# Designing a nanobody against an IDEAL domain-containing protein

The target is an IDEAL domain-containing protein from Clostridiaceae, and the sequence used here may represent just one domain of it.

Target sequence: MARKIIKDTKYCQIFSQGKMLDEEYTYCIERIFVKAKDREEIRFSLYKDTVMTPQRYIPRSLDVTEEELIELIKQAIENSVFSKEFIKNLNELLNQKQSKN

The site combines a strand, the acidic loop that follows it, and part of a helix near the end of the chain. The binder is a nanobody, a single antibody domain with three binding loops, CDR1 to CDR3.

Starting sequence: QVQLVESGGGLVQTGDSLRLSCAASGRTFSANAFGWFRQAPGKERELVAAIDVINDKTYYADFAKGRFTISRDNAKNMLYLRMSSLKPEDTAVYYCAASRFSYLITKASGYRYWGQGTQVTVSS

This is the structural model for those sequences.
């Protein structure tokens, strides 16, 4: 069952992206398949529109498995890395998804 | 920064149609969400319609579904609200809004940039 590949590079295949535009920059969270590791990871990445190249990848990204990401979130909560307002907004966002719209 | 100017409000009759316009300016305009909100006297500002720029997805308040349409013209930097089958209950000041973020797209608190508002009055 073939999944759509948004981009296929030497390092990885990208399957889906959450994006936020900010002027010439695009902030992303992406699901990737890492060829050398033979596994899927979540990538936090940055792209830039330049004169010569639209959406140029800006090295370096953070790539983690979902299990690693959940652990990081737990540690951030336990060590007060996130503000109360951030937690409130995240919780509301997750509840909206469950409400289907 | 983002500058928003609404137009198209006025006095109309029950059943009429009306199109509101919002001119957005700023060449480095980085909005990821646009919305229309309204406020009637004595009431809180409420969502009418919003659009997620990246995903091209629209959101409507229940009272607006089937009667109102939000749309954009990217070339002209314009946001529109087409209102049909207007009722006296639609009488309010209508506000155009923009946000750098879309995670609170249906909530007024998620929008940093607001127009001055345009009055819509629907008579019997």
């Amino acid at each position: 069952m073939a999944r759509k590949i948004i981009k296929d590079t030497k390092y990885c295949q990208i399957f889906s992206q959450g994006k936020m535009l900010d002027e010439e920059y695009t902030y992303c969270i992406e699901r990737i398949f890492v060829k050398a590791k033979d596994r899927e990871e979540i990538r936090f990445s940055l792209y830039k529109d330049t004169v010569m190249t639209p959406q140029r990848y800006i090295p370096r990204s953070l790539d983690v498995t979902e299990e690693e990401l959940i652990e990081l979130i737990k540690q951030a909560i336990e060590n007060s890395v996130f503000s109360k307002e951030f937690i409130k907004n995240l919780n509301e966002l997750l509840n909206q998804k469950q409400s289907k719209n | 920064q983002v500058q928003l100017v609404e137009s198209g409000g006025g006095l109309v009759q029950t059943g009429d149609s009306l199109r509101l316009s919002c001119a957005a300016s700023g060449r480095t305009f980085s909005a990821n969400a646009f919305g229309w909100f309204r406020q009637a006297p004595g009431k809180e500002r409420e969502l009418v319609a919003a659009i997620d720029v990246i995903n091209d997805k629209t959101y409507y308040a229940d009272f607006a579904k089937g009667r109102f349409t939000i749309s954009r013209d990217n070339a002209k930097n314009m946001l529109y609200l087409r209102m049909s089958s207007l009722k006296p209950e639609d009488t309010a000041v209508y506000y155009c809004a923009a946000s750098r973020f879309s995670y609170l797209i249906t909530k007024a608190s998620g929008y940093r940039y607001w127009g001055q508002g345009t009055q819509v009055t629907v008579s019997s």

Residues are numbered sequentially along each chain, without an antibody numbering scheme. All structures and binding outcomes here are computed predictions, and none has been tested by experiment. Each design mutates the parent sequence, meaning the best nanobody so far, and is compared with it.

## 1. Isoleucine 54 to phenylalanine

Problem: Ile54, in CDR2, rests against target Lys19 and Leu21. What happens when an aromatic ring takes its place?

Solution: The design is a far poorer predicted binder, and the parent sequence stays. The nanobody can no longer be placed reliably on the target, perhaps because the ring is too bulky for this patch of the strand.

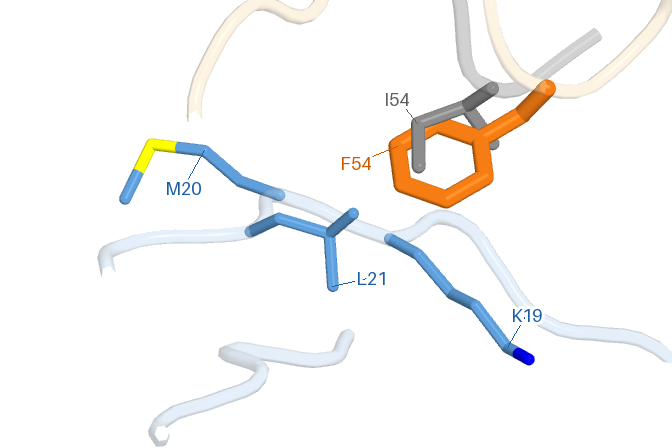
Isoleucine 54 to phenylalanine, with the old side chain in gray, the new one in orange, and target Lys19, Met20 and Leu21 in blue. Throughout, dashed lines are the polar contacts of just the one model drawn; the text goes by what most predictions agree on, which may be fewer bonds.

## 2. Arginine 100 to isoleucine

Problem: Arg100, in CDR3, forms a salt bridge with target Asp22. How does a branched hydrocarbon fare here?

Solution: The mutation is predicted to be very damaging and is dropped. No dependable model of the complex emerges. Isoleucine cannot pair with a carboxylate, so an anchor has probably been lost.

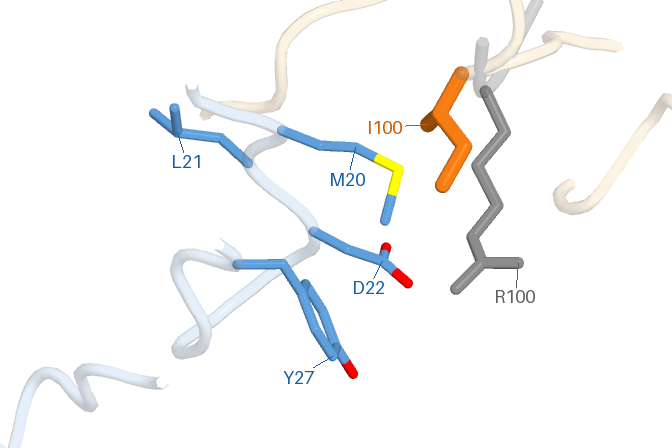
Arginine 100 to isoleucine, beside target Met20, Leu21, Asp22 and Tyr27.

## 3. Isoleucine 54 to valine

Problem: What follows from shortening the binder side chain that lies on target Lys19 and Leu21 by one carbon?

Solution: Predicted affinity increases, and Val54 joins the parent sequence. Valine touches the same residues, while binder Lys107 gains a salt bridge with target Glu92. A smaller hydrophobic group may let the nanobody settle more comfortably across strand and helix.

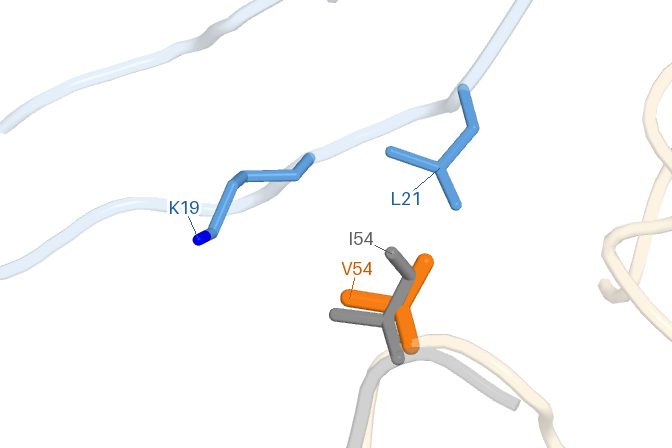
Isoleucine 54 to valine, with target Lys19 and Leu21.

## 4. Arginine 100 to glutamine

Problem: Binder Arg100 pairs with target Asp22. What is the effect of a side chain that is polar but neutral?

Solution: It is expected to reduce affinity, so arginine stays. Gln100 only grazes target Met20 and Asp22, which suggests that polarity cannot replace arginine's charge and reach.

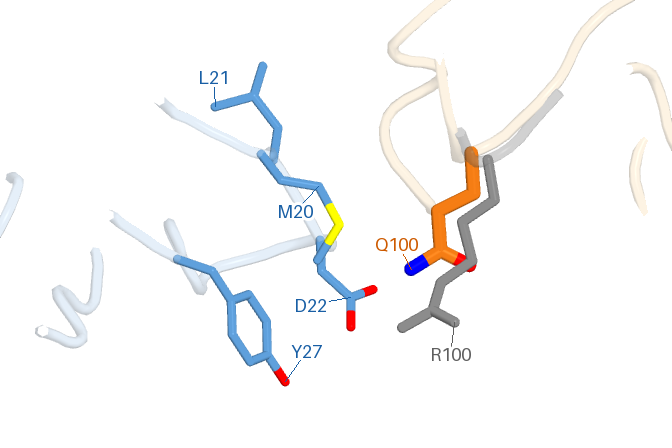
Arginine 100 to glutamine, near target Met20, Leu21, Asp22 and Tyr27.

## 5. Serine 30 to isoleucine and arginine 100 to glycine

Problem: Ser30, in CDR1, touches target Leu21 and Asp22 and hydrogen bonds to the backbone of Glu23, while binder Arg100 holds its salt bridge. What if both change?

Solution: Predicted affinity decreases sharply, and neither mutation is kept. The model finds no convincing way to dock the nanobody. Losing both polar interactions is a plausible cause, though this design cannot separate their effects.

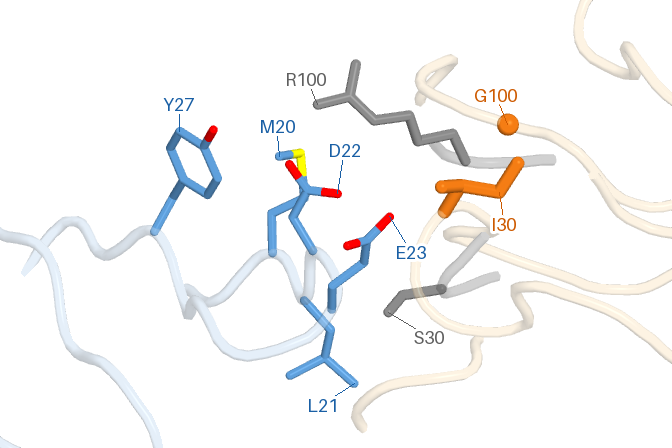
Serine 30 to isoleucine and arginine 100 to glycine, overlaid on the parent's pose, with target Met20, Leu21, Asp22, Glu23 and Tyr27.

## 6. Serine 30 to leucine

Problem: Binder Ser30 lies along target Leu21 and Asp22 and bonds to the Glu23 backbone. How does a larger, nonpolar residue compare?

Solution: This is a poorer predicted binder and is set aside. Leu30 leans on target Glu23 but has no hydroxyl, and that contact apparently does not repay the lost hydrogen bond.

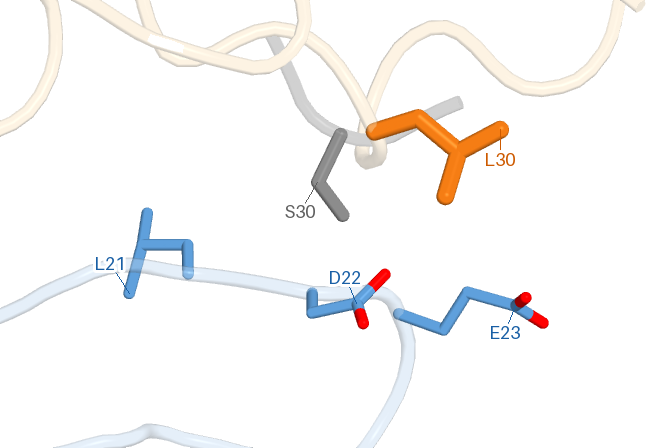
Serine 30 to leucine, with target Leu21, Asp22 and Glu23.

## 7. Serine 30 to glutamate

Problem: What if the same serine, with its bond to the target backbone, gives way to an acidic residue?

Solution: The mutation is predicted to be harmful, and serine remains. Glu30 contacts only target Leu21. The missing hydrogen bond is a likely cost, and negative charge may be unwelcome near target Asp22 and Glu23.

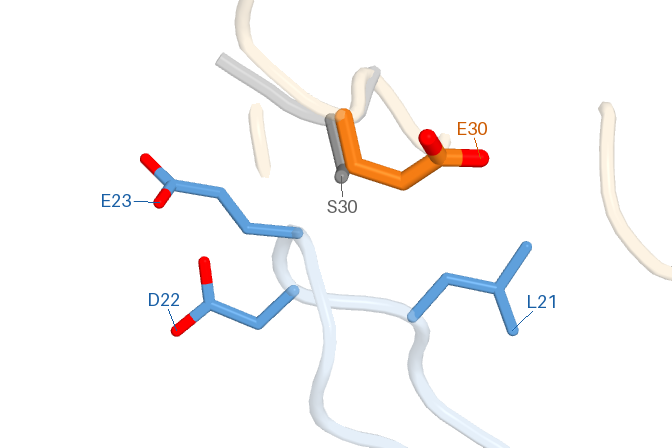
Serine 30 to glutamate, with target Leu21, Asp22 and Glu23.

## 8. Glycine 110 to lysine

Problem: Gly110, in CDR3, has no lasting contact with the target. What does a long, positive side chain do here?

Solution: It is expected to enhance affinity, and Lys110 is carried forward. The lysine hydrogen bonds to target Asn89, and binder Leu104 now lies against Asn89, Glu92 and Leu93 on the target helix. The gain could come from the new bond or from replacing a flexible glycine in the loop.

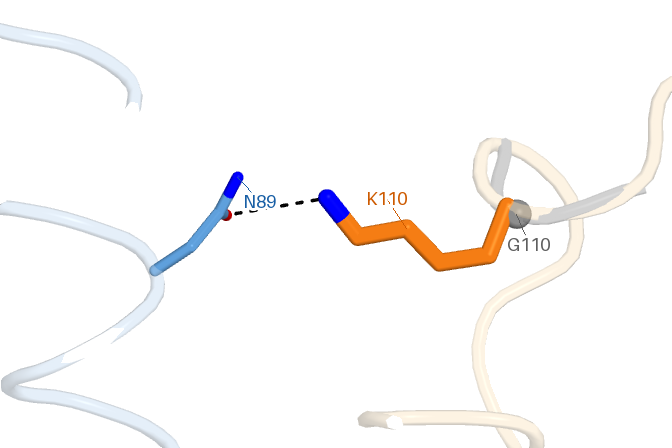
Glycine 110 to lysine, beside target Asn89.

## 9. Phenylalanine 101 to arginine

Problem: Phe101, in CDR3, sits against target Met20. What happens when a charged chain replaces the ring?

Solution: The mutation is predicted to be tolerated, with no clear gain, so the parent sequence stands. Arg101 still meets Met20, although binder Asn32 loses touch with that residue. Arginine's long side chain can probably supply similar packing.

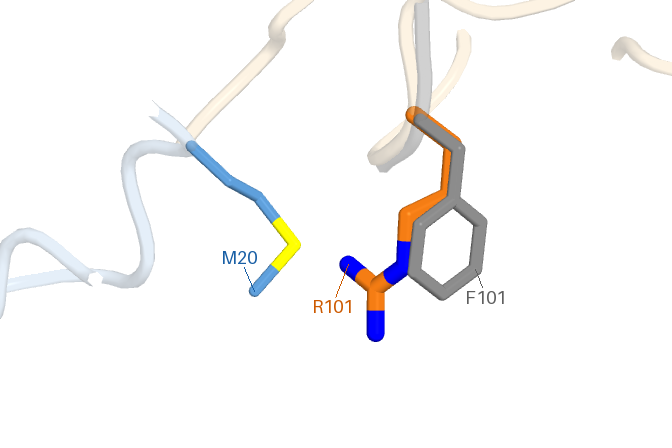
Phenylalanine 101 to arginine, beside target Met20.

## 10. Arginine 100 to glutamine, with Lys110 present

Problem: Binder Arg100 still pairs with target Asp22. How does glutamine fare now that CDR3 covers more of the helix?

Solution: Predicted affinity decreases steeply, and the design is discarded. Gln100 rests on target Met20, and the nanobody shifts. Binder Arg27 reaches target Leu21 and Asp49, and binder Asn32 bonds to the target Lys19 backbone, but binder Ser30 lets go of target Asp22 and Glu23. The Arg100 salt bridge seems to help hold this parent in position.

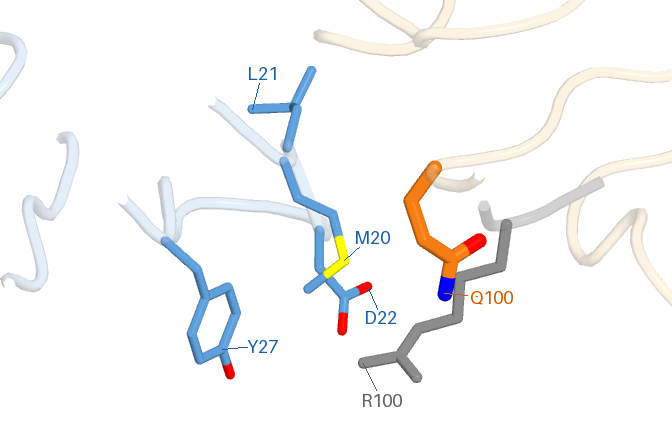
Arginine 100 to glutamine, with target Met20, Leu21, Asp22 and Tyr27.

## 11. Arginine 100 to isoleucine, with Lys110 present

Problem: In this same parent sequence, what comes of exchanging the partner of target Asp22 for isoleucine?

Solution: The mutation is predicted to be very harmful and is not kept. As in design 2, the binding orientation becomes uncertain, so the added helix contacts apparently cannot make up for the salt bridge.

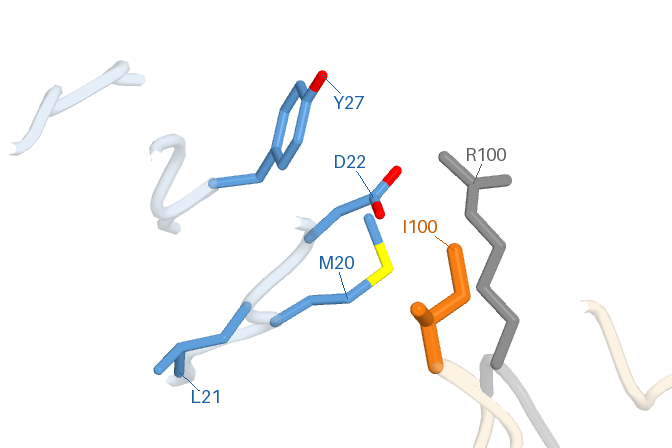
Arginine 100 to isoleucine, with target Met20, Leu21, Asp22 and Tyr27.

## 12. Serine 30 to phenylalanine

Problem: Binder Ser30 touches target Leu21 and Asp22 and bonds to the Glu23 backbone. What does an aromatic ring do in its place?

Solution: It is predicted to be harmless but offers no advantage, so serine stays. Phe30 merely brushes those residues, while binder Arg27 gains a salt bridge with target Glu23 and binder Phe29 packs against that glutamate. These neighbors may provide compensation not seen with leucine or glutamate.

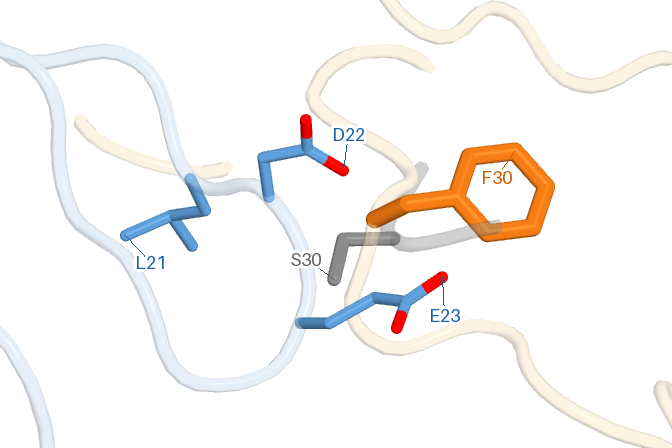
Serine 30 to phenylalanine, with target Leu21, Asp22 and Glu23.

## 13. Lysine 110 to threonine

Problem: Binder Lys110 hydrogen bonds to target Asn89. How does a short, neutral residue compare?

Solution: Predicted affinity is essentially unchanged, and lysine is retained. Thr110 makes no consistent target contact, and binder Tyr103 parts from Asn89. The lysine's bond therefore looks dispensable, and the gain in design 8 may owe more to replacing glycine.

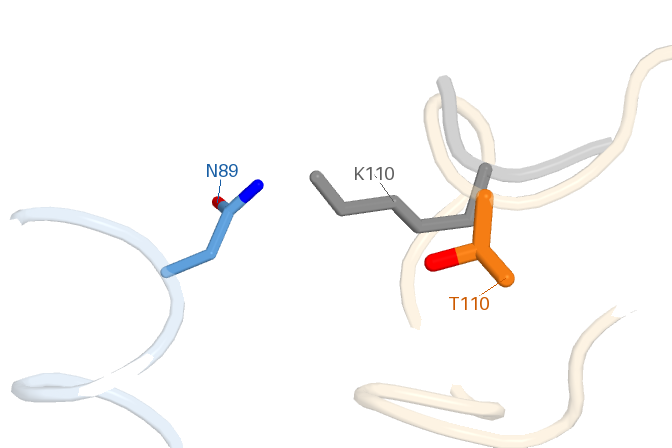
Lysine 110 to threonine, beside target Asn89.

## 14. Serine 30 to tyrosine and asparagine 32 to glutamate

Problem: Binder Ser30 bonds to the target backbone at Glu23. Binder Asn32 does so at Leu21 and also packs against Met20 and Leu21. What happens when both are mutated?

Solution: The design is a much poorer predicted binder, and both mutations are dropped. There is no trustworthy complex to inspect. Disrupted backbone bonds and added negative charge may contribute, but neither mutation can be singled out.

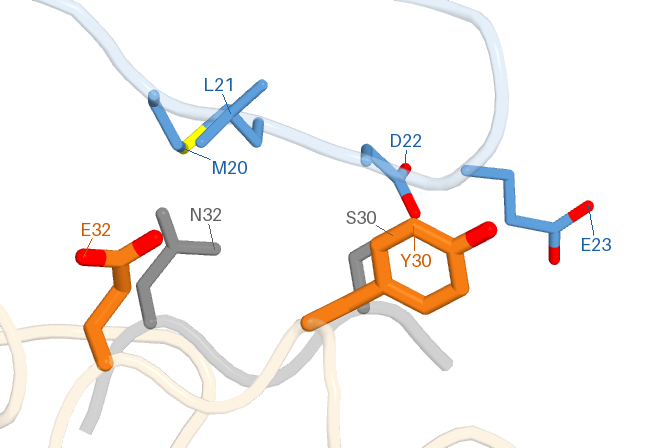
Serine 30 to tyrosine and asparagine 32 to glutamate, with target Met20, Leu21, Asp22 and Glu23.

## 15. Phenylalanine 29 to serine

Problem: Phe29, in CDR1, makes only glancing contact with target Glu23. What is the effect of a small polar residue?

Solution: The mutation is predicted to be advantageous, and Ser29 enters the parent sequence. It packs against Glu23 and hydrogen bonds to it through its own backbone. Binder Ser30 now also uses its backbone to bond to Glu23, giving up its earlier bond, and binder Arg27 forms a salt bridge with target Asp22. Removing the ring probably lets CDR1 lie closer to the acidic loop.

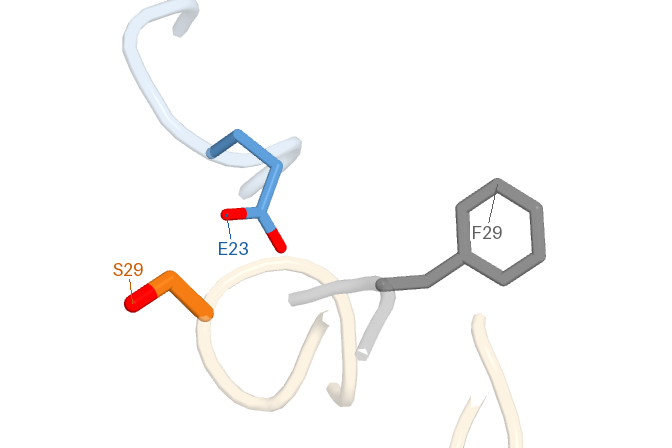
Phenylalanine 29 to serine beside target Glu23, with the previous binder overlaid on the new pose.

## 16. Serine 29 to arginine and leucine 104 to phenylalanine

Problem: Binder Ser29 holds target Glu23 through backbone bonds, and binder Leu104 touches target Asn89 and Glu92. What follows from enlarging both?

Solution: The pair is predicted to be helpful, and both are carried forward. Arg29 keeps the backbone bonds, adds a side-chain bond to the Glu23 backbone and forms a salt bridge with target Asp49. Phe104 spreads across target Asn89, Glu92, Leu93 and Gln96. Target Asp22 loses its bridge to binder Arg100 but gains a hydrogen bond from binder Ser30. Charge pairing, broader helix packing or both may explain the gain.

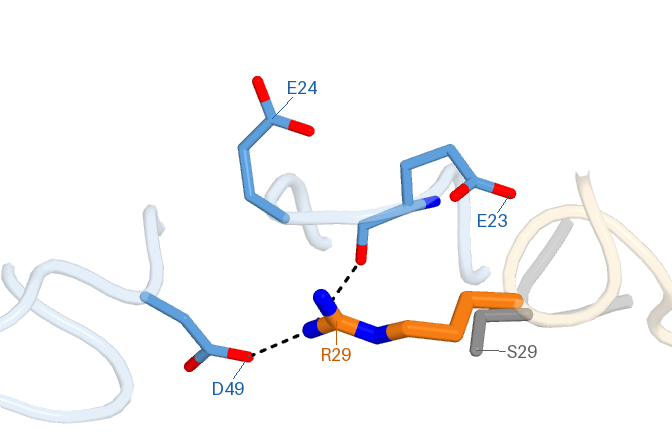
Serine 29 to arginine, with target Glu23, Glu24 and Asp49.

## 17. Valine 54 to aspartate

Problem: Binder Val54 lies on target Lys19 and Leu21. How does a negative charge fare beside a lysine and a leucine?

Solution: It is expected to reduce affinity greatly, so valine stays. Asp54 has no stable target contact, and binder Arg29 and Ser30 lose their backbone bonds to target Glu23, although the Arg100 salt bridge returns. The patch seems to offer mainly nonpolar surface, despite the lysine's charge.

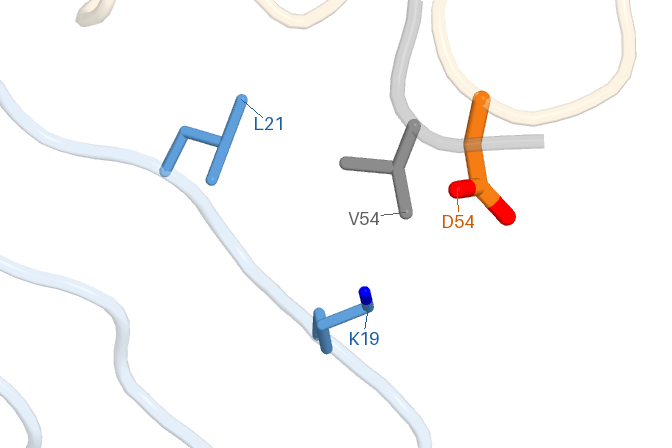
Valine 54 to aspartate, with target Lys19 and Leu21.

## 18. Serine 30 to aspartate

Problem: Binder Ser30 now hydrogen bonds to both target Asp22 and Glu23. What happens when a carboxylate replaces its hydroxyl?

Solution: Predicted affinity decreases, and the parent sequence is kept. Asp30 preserves the backbone bond to Glu23, and binder Arg100 pairs with Asp22 again. However, the new charge sits close to both target acids, making repulsion the likely cost.

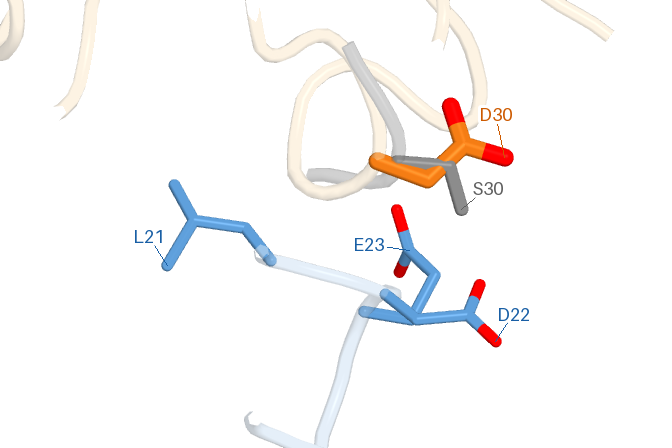
Serine 30 to aspartate, with target Leu21, Asp22 and Glu23.

## The final design

Design 16 is the best overall and a far better predicted binder than the starting nanobody, with a confidently modelled interface. Its net mutations are phenylalanine 29 to arginine, isoleucine 54 to valine, leucine 104 to phenylalanine and glycine 110 to lysine.

Final sequence: QVQLVESGGGLVQTGDSLRLSCAASGRTRSANAFGWFRQAPGKERELVAAIDVVNDKTYYADFAKGRFTISRDNAKNMLYLRMSSLKPEDTAVYYCAASRFSYFITKASKYRYWGQGTQVTVSS

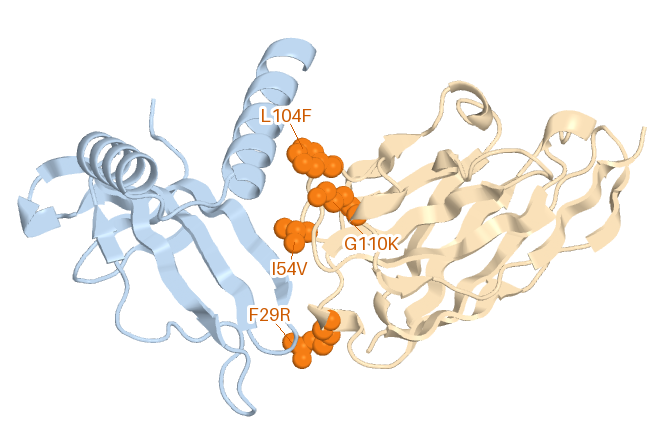
The final complex, with the target in pale blue, the binder in pale orange and the side chains that differ from the start as orange spheres.

## What this target wants from a binder

Around target Asp22, Glu23 and Asp49, the predictions favor positive charges and hydrogen bond donors, supplied by binder Arg27, Arg29, Ser30 and the CDR1 backbone. Binder Arg100 is favored in every parent where it is tested, though its salt bridge is absent from the final model, in which Arg27 pairs with Asp22.

Along the strand, they favor a small hydrophobic residue at binder position 54, against target Lys19 and Leu21. Binder Asn32 bonds to the strand's backbone, and either phenylalanine or arginine at binder position 101 can cover target Met20. On the helix, the favored design uses binder Phe104 for packing, though that mutation is never tested alone, and binder Lys107 to pair with target Glu92. Lysine and threonine serve about equally at binder position 110.

The predictions argue against a bulky ring or an acid at binder position 54, an acid or leucine at position 30, and leaving target Asp22 without a positive partner.